Biochemist: The target is a lipocalin family protein from Flavobacteriaceae: MKKFNFLFIALTLVLTACSSDDNDNSNDPGDVNGELIGIWDAVDVLYSGDTVIEVAGQTIVTDFVGESYDVDFTLEFSENPNEFVSEGQYSVELTSTTLGQEQVFDVPNLEFVGDGTWTRDGSQLTTVSNGDEGTMTILELTNTTLRLRYQTVEVINNQGTLNTTTIDLETIYSRM

The starting minibinder is: QREEIRKFFAFLVDRFVEIFLRLRDTDDPEERRELLRELNRVARAMIVYQILTADRPFGHVSISDDRLYALFFPRFR

Structure prediction before any mutation:
């Protein structure tokens, strides 16, 4: 099963004119030596993804990118025991393209809540919440900044139509 | 409620496929324009599904049923 991450990197370069300049070339392990414990204020949530539908010998792709606005949520890590709590809300503006047709639209006021346990192995952070385990990559952890990346791919067979949905999510936090 | 949202996504995919097949087969420029417009609306709803249902390691979107319905059916009202 292949990830579509290389295509996403190319799209990220296109978005550089609209968002932060990049070429942050992937991570330096030294950038993850800060303290995870504490309360983190979310700064930005960056989305990219696509849905690939295979039908009648053709492949149809709807892709999207998005960036949050009106961000107001927090993530707290504690230890002994290792627990996290998150809560708050944010909105997202999305740009999508299907068969050459572009549209821009919003998903406003997404309320975000969660709690569970965590473990860490180097740059990999694993959480368990309601019995669901998730693993993400710490891209940066300093005294003031936490940057996380989460990728997921879901394949759904819908009565013989194969749908592959890919989401790449990057969240950026500042220590409170 | 996840089961209901997944069934709705399956409906959106079926609708997407139906519109695409008609779009491929039509010679009428007016019908093609209308089909593209409708395809775009279905694609939007599919993206809203992805945003609302994506697994997140720190939790999930908490949203009322009425708002969830409005996000998936903005055109159908």
């Amino acid at each position: 099963m292949k990830k579509f991450n290389f295509l996403f990197i190319a799209l990220t370069l296109v978005l550089t004119a609209c968002s932060s300049d990049d070429n942050d070339n992937s991570n330096d392990p030294g950038d993850v030596n800060g303290e995870l414990i504490g309360i983190w204020d979310a700064v930005d949530v960056l989305y990219s993804g696509d849905t690939v539908i295979e039908v009648a010998g053709q492949t149809i792709v709807t892709d999207f990118v998005g960036e949050s606005y009106d961000v107001d949520f927090t993530l707290e890590f504690s230890e002994n025991p290792n627990e996290f709590v998150s809560e708050g809300q944010y909105s997202v503006e999305l740009t999508s393209t299907t068969l050459g047709q572009e549209q821009v639209f919003d998903v406003p006021n997404l309320e975000f809540v969660g709690d569970g346990t965590w473990t860490r192995d180097g740059s990999q952070l694993t959480t368990v919440s309601n019995g669901d385990e998730g693993t993400m990559t710490i891209l940066e952890l300093t005294n003031t900044t936490l940057r996380l990346r989460y990728q997921t791919v879901e394949v759904i067979n819908n009565q013989g139509t194969l749908n592959t949905t890919t989401i790449d999510l990057e969240t950026i936090y500042s220590r409170m | 409620q996840r089961e209901e949202i997944r069934k709705f996504f399956a409906f959106l995919v079926d609708r997407f496929v139906e519109i695409f097949l008609r779009l491929r087969d039509t010679d009428d420029p007016e019908e093609r324009r209308e089909l593209l417009r409708e395809l775009n609306r279905v694609a939007r709803a599919m993206i809203v599904y992805q945003i609302l249902t994506a697994d997140r390691p720190f939790g999930h979107v908490s949203i009322s049923d009425d708002r969830l319905y409005a996000l998936f059916f903005p055109r159908f009202r």

Structural biologist: The structures and binding outcomes here are all predictions, with no measurements behind them.

Biochemist: If the binder changes F to L at position 20 and L to K at 39, does binding suffer?

Structural biologist: Yes, predicted binding suffers. In helix 1, L20 keeps target I60 and L99 but loses Q58. In helix 2, K39 trades packing against target T98 and L99 for a hydrogen bond to Q101. Reduced nonpolar coverage may be the cost.

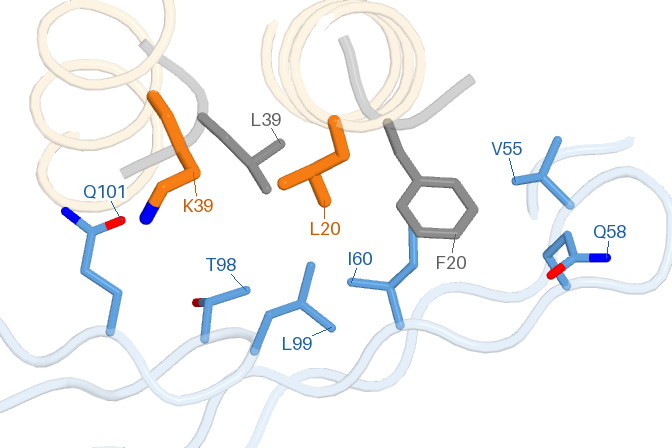
F to L at 20 and L to K at 39 near target I60, L99 and Q101, with old side chains gray, new ones orange and target residues blue. These views use one predicted model apiece and draw its polar contacts as dashes; the text counts only contacts that most of the models share.

Biochemist: Does V to E at position 17, with V to N at 61, leave binding intact?

Structural biologist: Yes, it is essentially untouched in the model. E17 still meets target V55 and adds a hydrogen bond to T161. On the binder's strand, N61 exchanges target L110 for hydrogen bonds to Y47 and Y90. Only improvements carry forward, so the parent sequence stays.

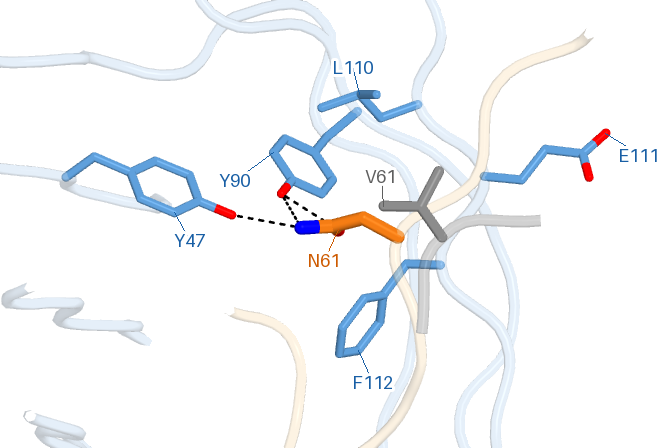
V to N at 61, near target Y47, Y90 and L110.

Biochemist: Would ordering I to L at position 19 and F to M at 58 give me a better binder?

Structural biologist: No, an equivalent one is expected. Neither residue at 19 steadily touches the target. M58 retains much of phenylalanine's pocket, including target L75, F84 and M136, so a flexible hydrophobe apparently suffices.

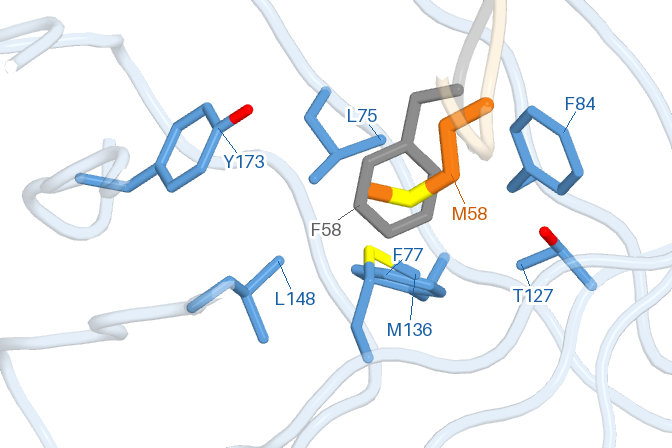
F to M at 58, among target L75, F84 and M136.

Biochemist: My colleague thinks F to M at position 16, with I to F at 51, weakens binding. Is that true?

Structural biologist: No, computed binding is comparable. M16 keeps target I53, I60 and T98. F51 adds target V92 and L110 to Y47 and L94, but the extra packing brings no net gain.

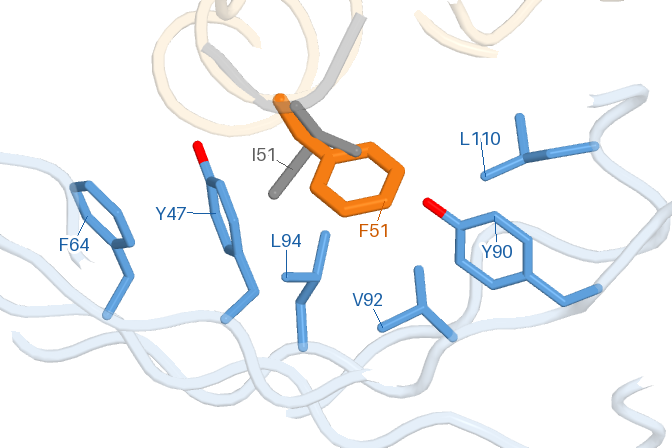
I to F at 51, near target Y47, V92 and L94.

Biochemist: Suppose someone changes L to D at position 52 and P to Y at 57. Is that an upgrade?

Structural biologist: No, the prediction is more of a wash. Position 52 hardly engages the target either way. Y57 keeps target Y150 but loses M136 and the backbone bond to T127, perhaps offset by a new bond from binder D55 to target Y47.

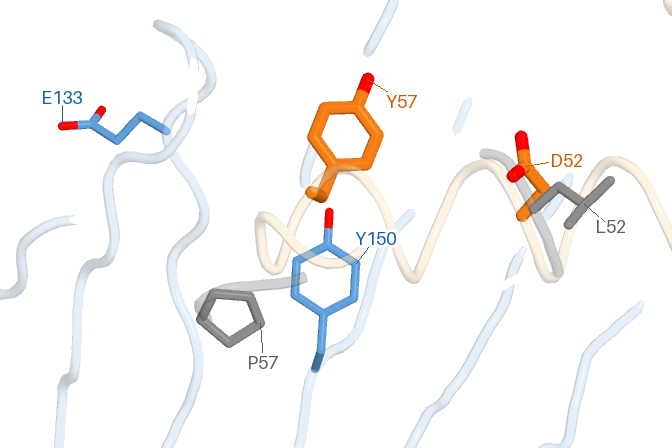
P to Y at 57 and L to D at 52, with target E133 and Y150 and the old binder overlaid on the new pose.

Biochemist: Are L to Q at position 39, M to Y at 46, I to A at 47 and P to L at 57 likely to make it stickier?

Structural biologist: No, it is predicted to be far less sticky. No reliable bound arrangement emerges. In the parent sequence, I47 nestles against target T62, F64, L94 and F105, so alanine could leave a cavity, though any of these changes may contribute.

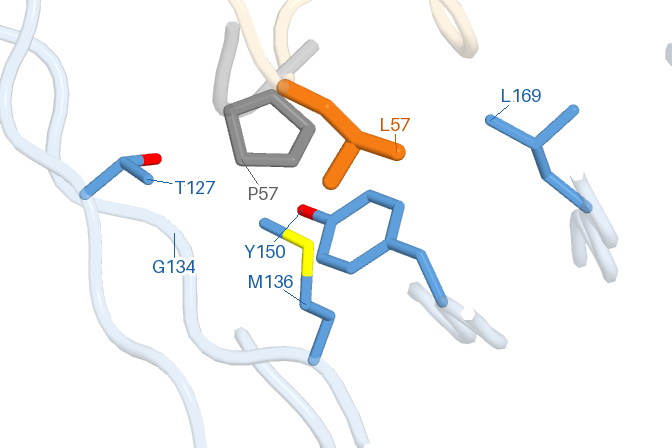
P to L at 57, with target T127, M136 and Y150.

Biochemist: With N to Y at position 40 and H to D at 60, would binding suffer?

Structural biologist: No, predicted binding actually improves, and this becomes the parent sequence. Y40 gives up a backbone bond to target Q103 but spreads across T98, Q101 and Q103. D60 keeps the backbone pairing with target V113. Broader packing may help, but neither change is tested alone.

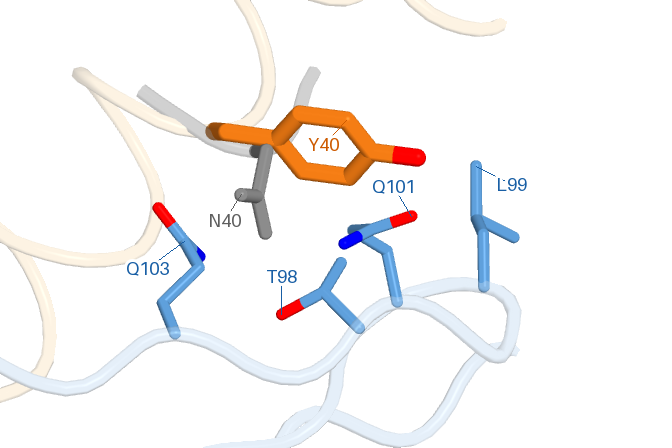
N to Y at 40, near target T98, Q101 and Q103.

Biochemist: Do F to H at position 20, R to H at 44, V to Y at 61 and S to M at 62 leave binding intact?

Structural biologist: No, they impair modelled binding. H20 loses target V55 and Q58, and H44 loses target Q103. Those losses may outweigh Y61's new hydrogen bonds to target Y47 and Y90 and M62's packing against target V113.

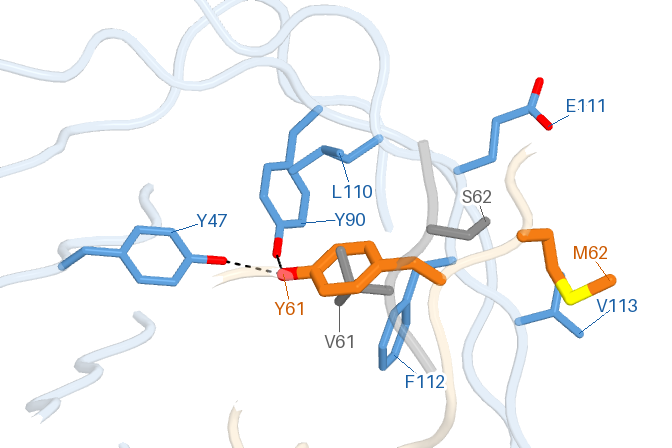
V to Y at 61 and S to M at 62, near target Y47, Y90 and V113.

Biochemist: Would I get a better binder by ordering R to D at position 6, F to W at 16, F to M at 20 and R to E at 56?

Structural biologist: No, a far worse one is predicted. It has no dependable placement, so I can only infer why. D6 puts a negative charge where arginine pairs with target E154, and E56 replaces an arginine bonded to target Y47 and Y90. The other changes may disturb packing around target I60.

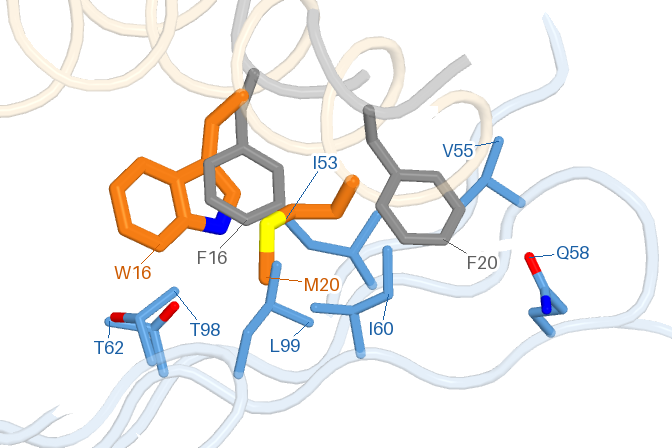
F to W at 16 and F to M at 20, overlaid on the earlier pose near target I53, I60 and T98.

Biochemist: Suppose we change Y to L at position 40 and I to F at 63. An upgrade?

Structural biologist: No, computed binding is about level. L40 loses target T98 but keeps Q101 and Q103, regaining the backbone bond. In a binder loop, F63 adds target V107 to L110. Position 40 seems not to need a ring.

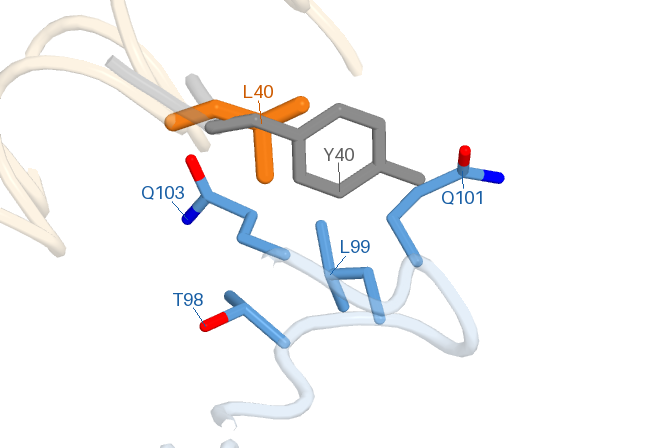
Y to L at 40, near target T98, Q101 and Q103.

Biochemist: Is a variant with A to I at position 10, Y to L at 40, V to L at 61 and R to Q at 67 likely to be stickier?

Structural biologist: Yes, it is predicted to be stickier and becomes the parent sequence. I10 trades a backbone bond to target N158 for packing against F8 and I156. L61 reaches target Y90 as well as L110 and F112. L40 behaves as before, and Q67 bonds to target P108's backbone in place of arginine's packing. The larger hydrophobes at 10 and 61 plausibly fill space better, though neither is isolated.

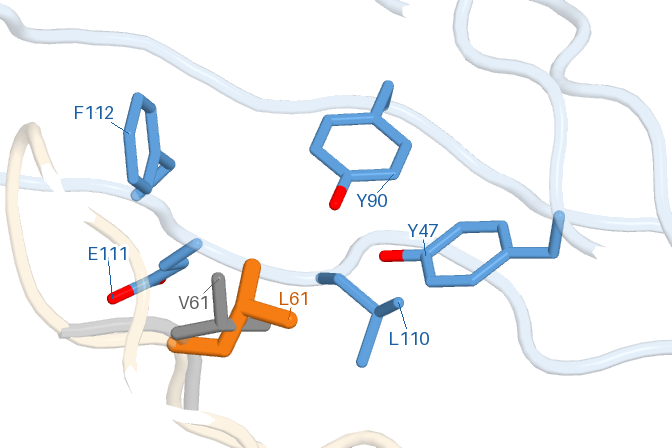
V to L at 61, near target Y90, L110 and F112.

Biochemist: If I make L to Q at position 40, D to M at 55, F to L at 58 and L to Y at 71, does binding suffer?

Structural biologist: No, it is expected to hold steady. Unlike aspartate, M55 settles against target Y90, F112, L169 and T171, while Y71 engages target F105 and V107. Q40 loses target Q101 and L58 fills less of its pocket, possibly cancelling those gains.

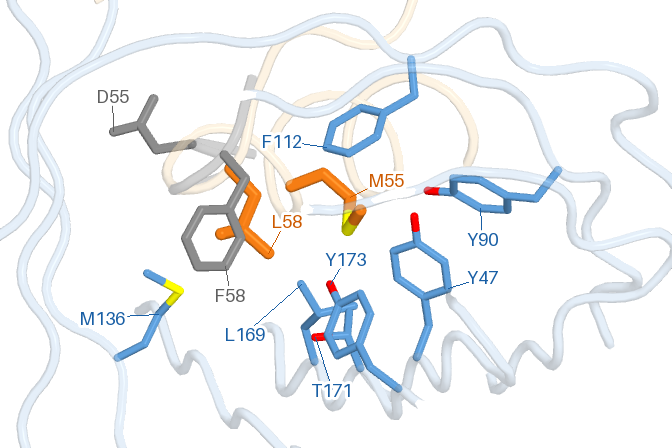
F to L at 58 and D to M at 55, near target Y90, F112 and M136.

Biochemist: Does binding survive R to K at position 44 and F to N at 58?

Structural biologist: Yes, predicted binding is essentially unchanged. K44 keeps target F105 but loses Q103. N58 sheds several hydrophobic contacts yet hydrogen-bonds to target Y173, which may compensate.

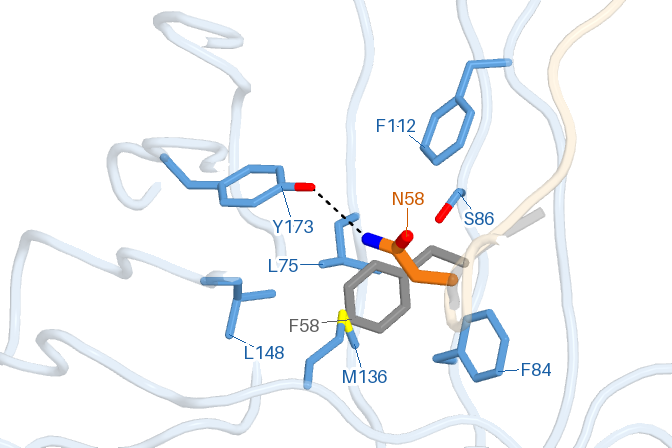
F to N at 58, near target F84, M136 and Y173.

Biochemist: Would ordering F to H at position 9 and D to W at 55 improve on what I have?

Structural biologist: Yes, a better binder is predicted, and it becomes the parent sequence. H9 only grazes the target, where phenylalanine rests against its I156 and T165. W55 replaces an unengaged aspartate, packing against target Y90, F112, L169 and T171 and hydrogen-bonding to Y47 and Y90. Tryptophan's broad ring and NH group seem suited to this aromatic site, although H9 may contribute too.

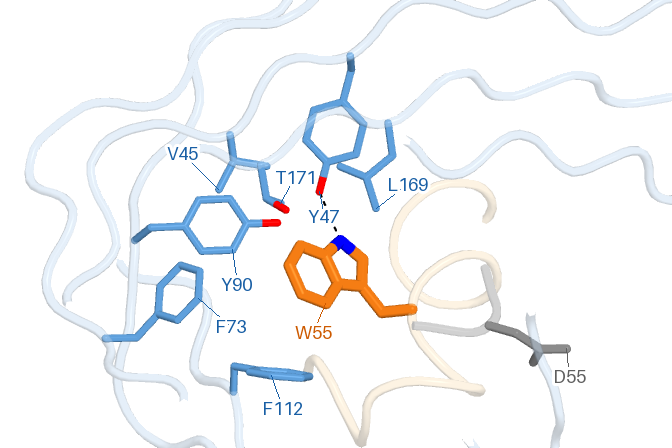
D to W at 55, among target Y47, Y90, F112 and L169.

Biochemist: My colleague expects poorer binding from A to S at position 43, W to V at 55, R to H at 56 and L to F at 61. Do you agree?

Structural biologist: Yes, the prediction supports your colleague. V55 loses tryptophan's contacts in the aromatic site, and H56 loses a salt bridge to target E154. F61 keeps leucine's partners, and S43's new bond to target Q103 apparently cannot compensate.

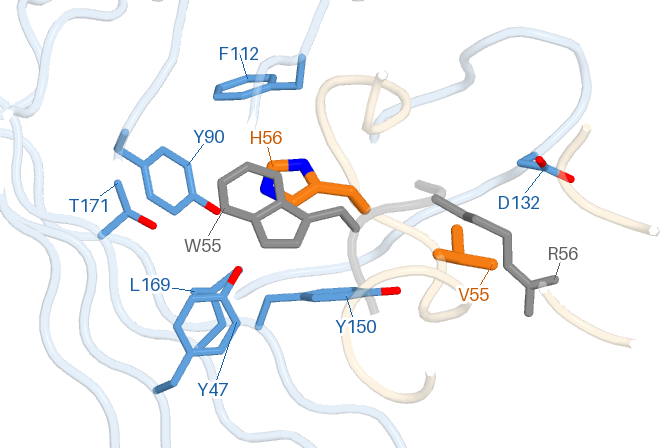
W to V at 55 and R to H at 56, near target Y90, F112 and D132.

Biochemist: Which design is best overall?

Structural biologist: The variant carrying H9, I10, L40, W55, D60, L61 and Q67, predicted to bind far better than the start, with a confidently modelled interface: QREEIRKFHIFLVDRFVEIFLRLRDTDDPEERRELLRELLRVARAMIVYQILTAWRPFGDLSISDDQLYALFFPRFR

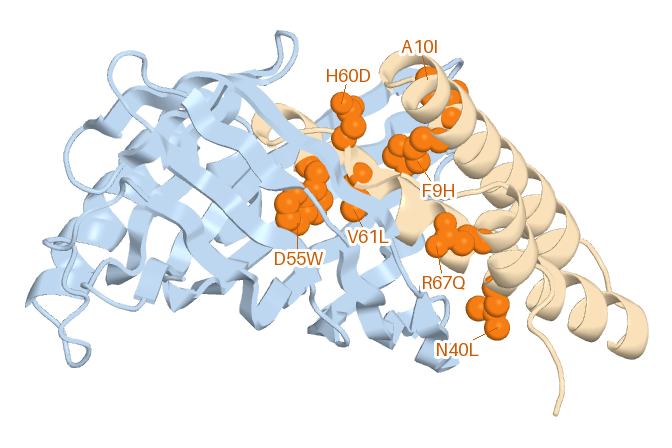
The final complex, with the target pale blue, the binder pale orange and side chains that differ from the start as orange spheres.

Biochemist: What does this target want from a binder?

Structural biologist: The predictions favor broad hydrophobic packing against its strands. Binder F16 and F20 cover the area around target I60, binder I10 meets target I156, and binder I47 and I51 cover target F64 and L94. They also favor tryptophan at 55 and leucine at 61 beside target Y90 and F112, and leucine or tyrosine at 40. Binder positions 60 and 62 pair by backbone with target V113 and E111, while R56 complements target E154. Position 58 is surprisingly tolerant.

The predictions discourage replacing F20, putting polar residues at 39, shrinking I47, cutting W55 down to valine, placing aromatics at 61, or making 6 and 56 acidic. Each warning comes from combined changes, so individual blame remains an inference.